Engineer: The target is a putative 3-methyladenine DNA glycosylase from Desulfitobacterium hafniense: MKRLGREFYNRDSLIVARELLGKVLVHEIEGQKVSARIVETEAYRGIEDKAAHSYGGKRTPRVEVMYGGPGFSYVFIVYGMHYCFNVVTREEGNPQAVLIRAAEPREGSELMAQNRFKKSYHQLNKSQILGLTNGPGKLCRALSIDKSLNGEDLCGSKLYVAEESQESLSIVTAKRVGIDYAEEAKDYPWRFYLEDSQYVSVK

The starting binder is a nanobody: QLQLVESGGGLVQAGGSMRLSCAASGSTDGYYAGWHRQAPGKQRELVAAISDDETKYDDSVKGRFTISRDNTKNTVYLQMNSLKVEDTAVYYCARHNENAVYGPPYWGQGTQVTVSS

Structure prediction before any mutation:
Amino acid sequence: MKRLGREFYNRDSLIVARELLGKVLVHEIEGQKVSARIVETEAYRGIEDKAAHSYGGKRTPRVEVMYGGPGFSYVFIVYGMHYCFNVVTREEGNPQAVLIRAAEPREGSELMAQNRFKKSYHQLNKSQILGLTNGPGKLCRALSIDKSLNGEDLCGSKLYVAEESQESLSIVTAKRVGIDYAEEAKDYPWRFYLEDSQYVSVK
Amino acid sequence: QLQLVESGGGLVQAGGSMRLSCAASGSTDGYYAGWHRQAPGKQRELVAAISDDETKYDDSVKGRFTISRDNTKNTVYLQMNSLKVEDTAVYYCARHNENAVYGPPYWGQGTQVTVSS
């Protein structure tokens, strides 16, 4: 599979969010590989975006990764409950990012089943199969993404995004999820997902 | 808007037991539930969390505390056994939408647990 280069990520987060759909997120783990096809993304557009961690130019140690170069991961835990995976976009100093919200399993489904449910993949019912990666926290759990991968170079060999061959994609544009605190920004159409995927977290 | 009501706190002797409850007033499908605590002068920390698929515990409470829930009552419990003085804190119930990322969880008002020697 062909890995996405730095130039892919050094673009506006709205463009990257749409174009990440149908690409494959890959995590190489001690001679194993887990991978999943991205089906749902959200764009967080930096200092003017009331939903973003960097709103108003905020630059805490947590958010510092967002101000770095494009093509690095931003991974954080939400109140000790789940990890979320983001891709930093735009040039250094511009804190835009794309959240990966949901994906379809590709390689390593047995490890995903173990990570999520402590079961063999063949023991899962249909709801559990969909529940491997149909949400931002579930996806990270399945792919073994945690804080140790924060700031990881996505142009490297450990954690990366690769092209998968494609048919034409039918993309839905929608509001972002769970940002009611963000005033007018809660209504911006900055969430994108594949219409035909059963793995989308919220339709 | 989701509202959370905690109950069950109070004073207990070291070695004793106590059960905290947190009832929710709205749909919690697809929500994690959890208990956090904040001792005087300390930051709030996760104690235990539960989802449809698993539970998670802080190492300091493993084997002593159990999180559980009753979906018919939309209520989450924290059973605390073998209590120690260092467990003294305000305990907060939290519910967090699994699909939310950048927003805060919903919090209860907190309930004081005081463990006396």

How does it sit?

Analyst: All structures and binding effects here are computed, not measured. Numbering is sequential along each chain, with no antibody scheme. In the binder's CDR3, V101 rests against target F76, C84, L99 and P136, and Y102 against target Y44, H53, F76, N86 and L99. Binder Y32 in CDR1 meets target M81 and H82. In CDR2, D53 and E54 form salt bridges with target R116 and R141, respectively.

Engineer: What does G103W in CDR3 do?

Analyst: The predicted effect is negative. Glycine only grazes target G178 and Y181. Tryptophan lies against Y181, but the binder shifts and loses contacts at target V78, G80 and M81. The original pose may lack room for the ring.

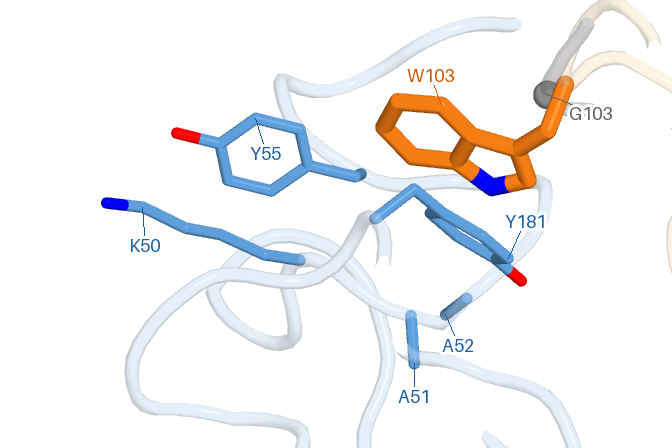
G103W near target A52, Y55 and Y181, with the old binder overlaid on the new pose, the old side chain gray, the new one orange and target residues blue. Dashes in these pictures mark polar contacts in a single prediction; some don't hold up in repeat predictions, and the text doesn't count them.

Engineer: And V101L?

Analyst: This mutant is predicted to bind slightly more weakly. Leucine keeps target F76 but trades C84, L99 and P136 for H53 and R62 as the pose moves. The longer side chain probably fits valine's hydrophobic niche less well.

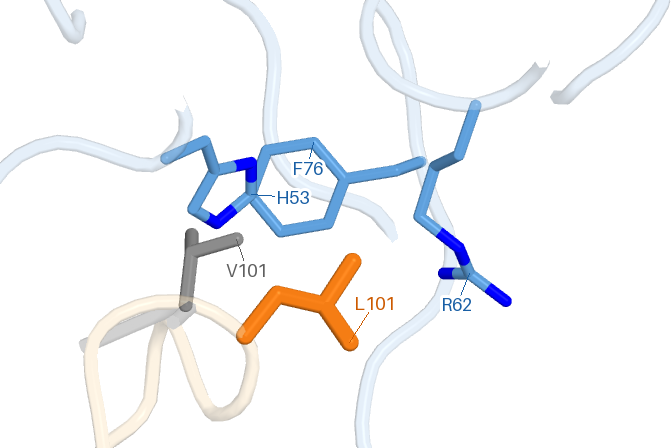
V101L near target H53, R62 and F76, with the old binder overlaid on the new pose.

Engineer: What about A100M with V101I?

Analyst: The predicted effect is strongly negative. Methionine touches target G178 as alanine does, while isoleucine keeps target C84, L99 and P136 and exchanges F76 for V78 and H82. Crowding is plausible, but neither swap can be blamed alone.

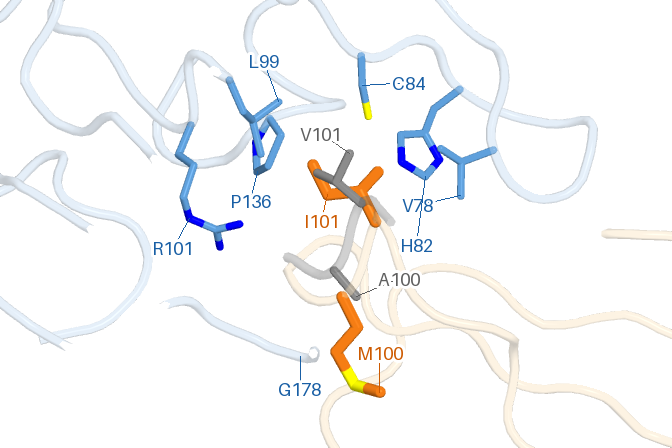
A100M and V101I beside target V78, C84, L99, P136 and G178.

Engineer: How does D53I in CDR2 fare?

Analyst: It is predicted to bind more tightly than the start, and becomes the best design so far. The salt bridge to target R116 gives way to packing against target R141. Arginine's hydrocarbon stem can accommodate a nonpolar neighbour, which may help in this setting.

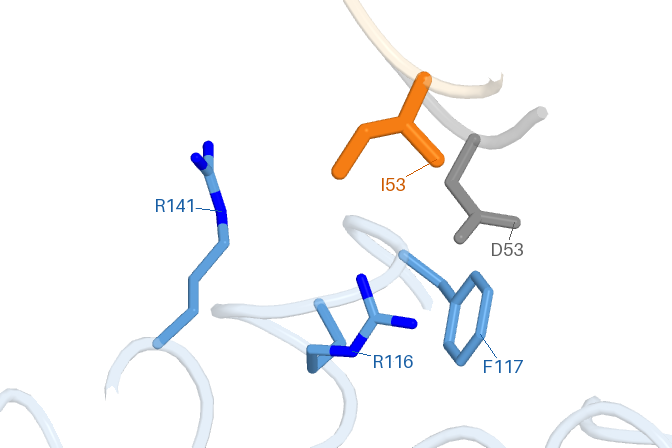
D53I beside target R116, F117 and R141.

Engineer: Keeping that, what does V101T do?

Analyst: Predicted binding is weaker. Threonine retains target C84, L99 and P136 but loses V78, which valine touches in this design. The two have similar shapes, so the likely cost is a hydroxyl in nonpolar surroundings.

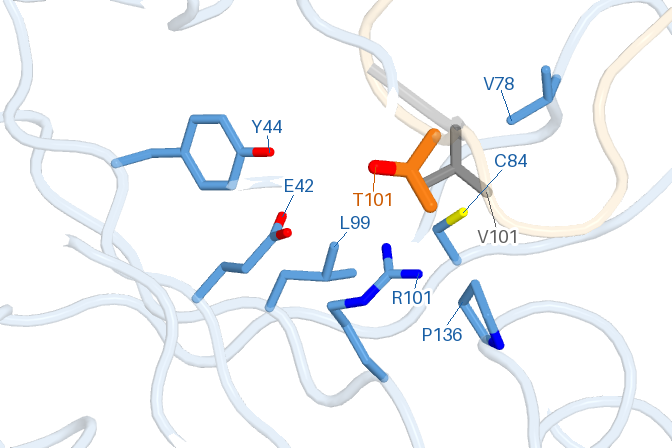
V101T among target V78, C84, L99 and P136.

Engineer: And S51W together with N99Y?

Analyst: The predicted effect is positive, and both join D53I in the best design so far. Serine hardly reaches target M81, whereas tryptophan spans target M81, H82, R116 and K138. In CDR3, tyrosine keeps asparagine's backbone hydrogen bond to target R101 and contact with V202, adding packing on target G135 and S201 and a hydrogen bond to K138. Both cover more surface, so this mutant alone cannot divide the credit.

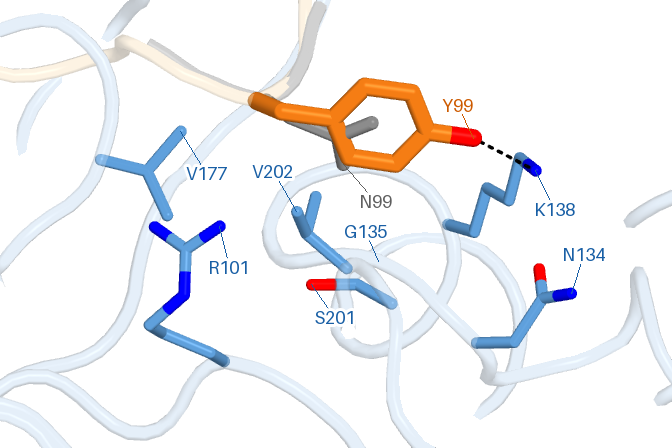
N99Y beside target R101, G135, K138, S201 and V202.

Engineer: What happens with P104Q in CDR3?

Analyst: The predicted effect is neutral, and proline stays. Either side chain leans on target Y181, suggesting that this contact does not require proline's ring.

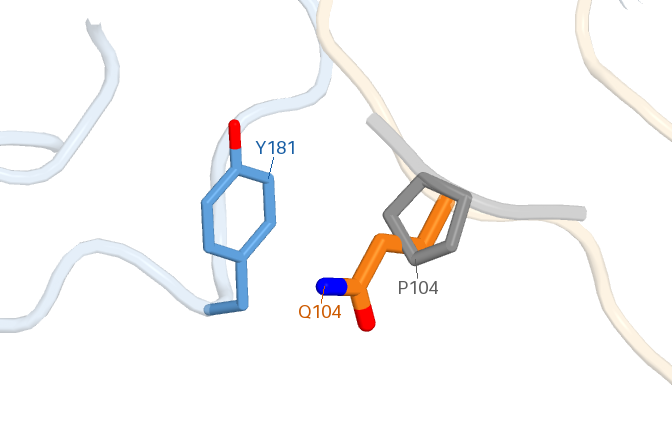
P104Q beside target Y181.

Engineer: How about W51L?

Analyst: The mutant is predicted to bind more weakly. Leucine only brushes target M81 and H82 and misses R116 and K138, and binder E98 loses its salt bridge to target K138. Hydrophobicity apparently cannot replace the broad ring's reach.

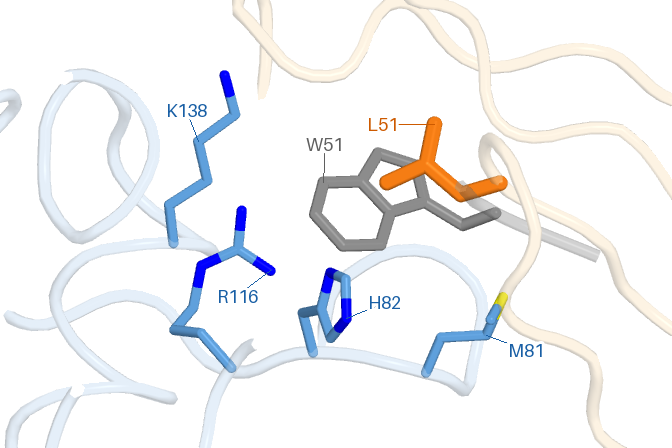
W51L near target M81, H82, R116 and K138.

Engineer: And E54R combined with Y99N?

Analyst: Predicted binding is about unchanged, so neither is kept. Glutamate's salt bridge to target R141 and hydrogen bond to H82 disappear. Arginine instead hydrogen-bonds to the backbone of target Q114 and N115 and lies against K118 and R141, despite their like charge. Asparagine gives up tyrosine's contacts with target G135, S201 and K138. The swaps may offset each other, or each may matter little.

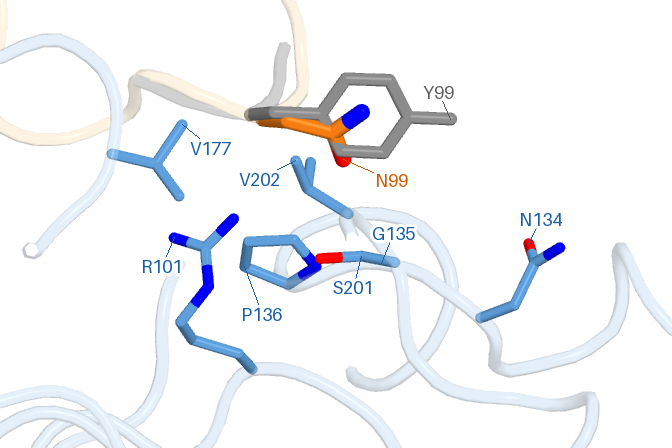
Y99N near target R101, G135, S201 and V202.

Engineer: What does W51N do?

Analyst: Its predicted effect is negative. Asparagine makes no lasting contact with the target, and seems too small to cover the surface from M81 and H82 to R116 and K138.

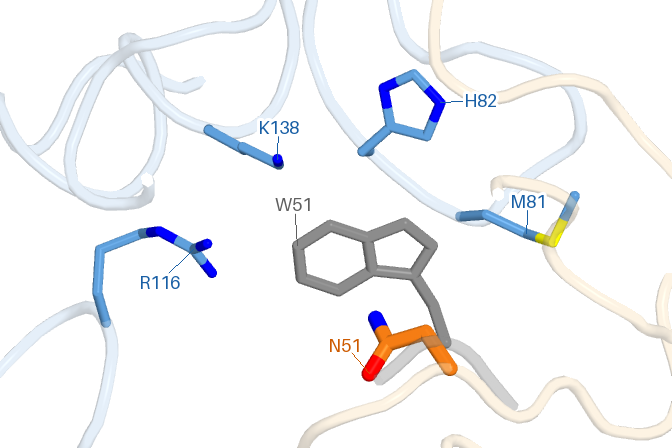
W51N near target M81, H82, R116 and K138.

Engineer: What about Y32H with G103Y?

Analyst: This pair is predicted to bind far more weakly. Histidine keeps target V78, M81 and H82 but loses Y79 and the hydrogen bond to H82. The new tyrosine presses on target Y181, which glycine only skims. Binder G34 and H36 also lose their hold on target Y79. Bulk at binder position 103 is again suspect, though the swaps are not separated.

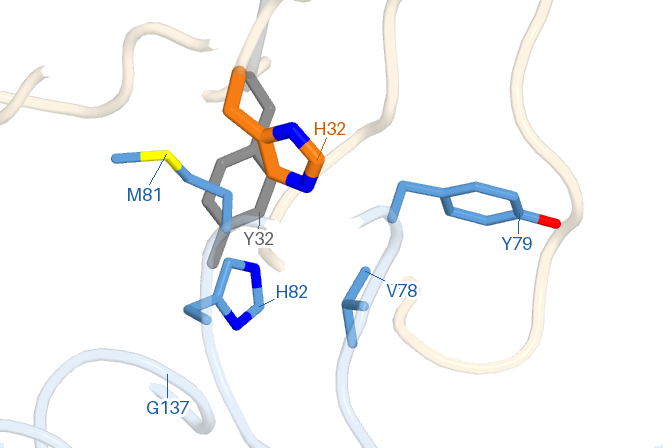
Y32H beside target V78, Y79, M81 and H82.

Engineer: And W51S, back to serine?

Analyst: The predicted effect is negative. Tryptophan's broad packing shrinks to a glancing touch on target M81. Since binder Y99 remains, this mutant isolates tryptophan as a contributor in its own right.

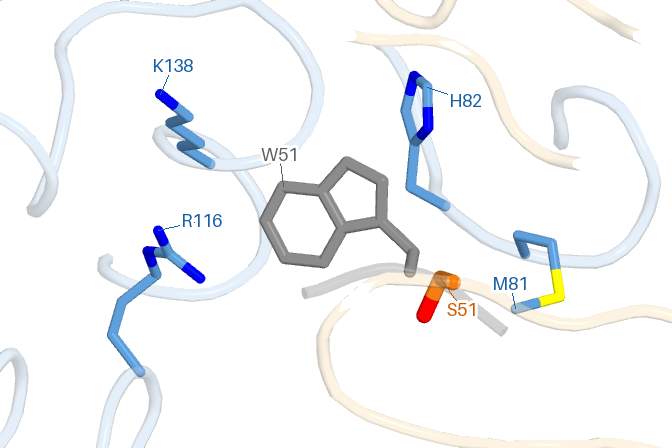
W51S near target M81, H82, R116 and K138.

Engineer: How does the neighbouring D52W fare?

Analyst: There is little predicted change, and aspartate stays. It has no stable target contact, while tryptophan reaches target F117 and K138. However, binder Y32 and A49 lose contact with target M81, which may cancel the gain.

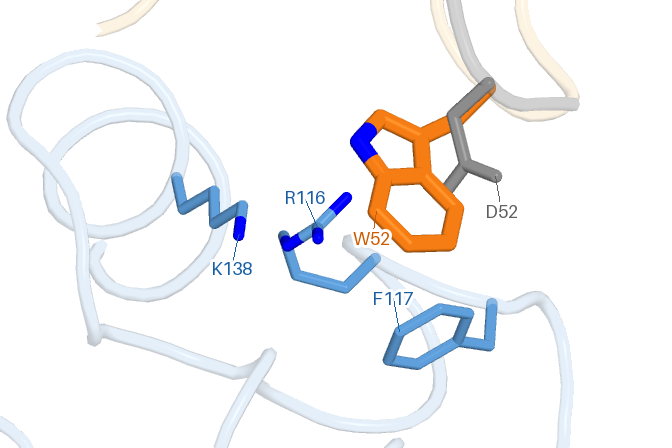
D52W near target R116, F117 and K138.

Engineer: What about G34Q in CDR1?

Analyst: Weaker binding is predicted. Glycine's backbone hydrogen-bonds to target Y79. Glutamine bonds to that residue's backbone instead, and binder Y32 loses its packing against target V78 and Y79. A side chain here may disturb the close fit.

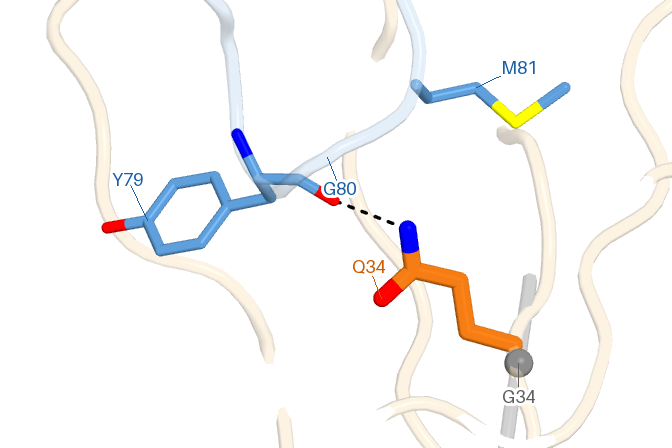
G34Q beside target Y79, G80 and M81.

Engineer: And I53D, restoring aspartate?

Analyst: The predicted effect is slightly positive, making this the best design so far. With binder W51 and Y99 present, neither residue at position 53 holds a steady target contact, and some contacts elsewhere are lost, so the contacts do not explain the gain. Isoleucine's earlier advantage seems to depend on its surroundings.

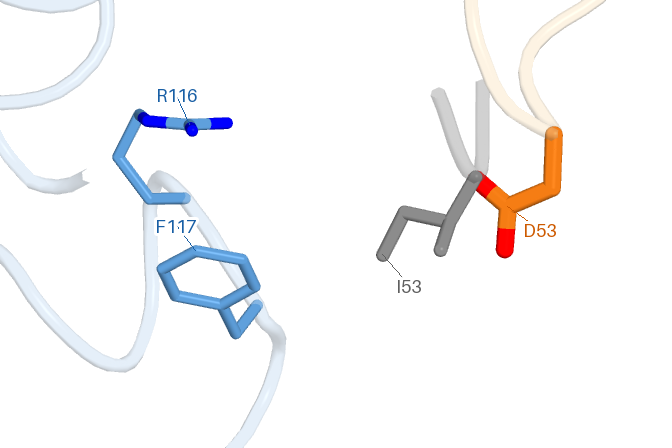
I53D near target R116 and F117.

Engineer: Which design is best overall?

Analyst: The one that differs from the start only by S51W and N99Y: QLQLVESGGGLVQAGGSMRLSCAASGSTDGYYAGWHRQAPGKQRELVAAIWDDETKYDDSVKGRFTISRDNTKNTVYLQMNSLKVEDTAVYYCARHNEYAVYGPPYWGQGTQVTVSS

It is predicted to bind far more tightly than the start, with a confidently modelled interface.

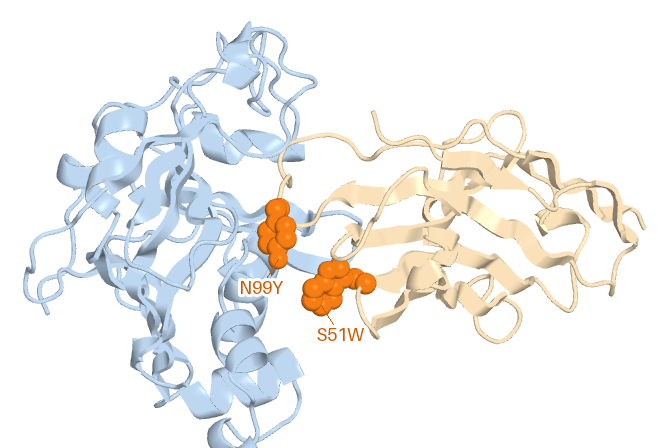
The whole final complex, with the target pale blue, the binder pale orange and binder W51 and Y99 as orange spheres.

Engineer: So what does this target want from a binder?

Analyst: The predictions favor a broad aromatic side chain at binder position 51, covering target M81, H82 and K138, where tryptophan outdoes leucine, asparagine and serine. At binder position 101 they favor compact, nonpolar valine against target C84, L99 and P136. Binder Y102 packs widely beside it, though no swap tests it, and binder Y99 adds contacts whose separate value is uncertain. Around target Y79, the favored arrangement has binder Y32 and H36, with glycine at 34.

The things to avoid in the binder are a smaller residue at 51, a longer or polar one at 101, and bulk at 34 or 103, where a new contact comes with the loss of others along target V78 to H82.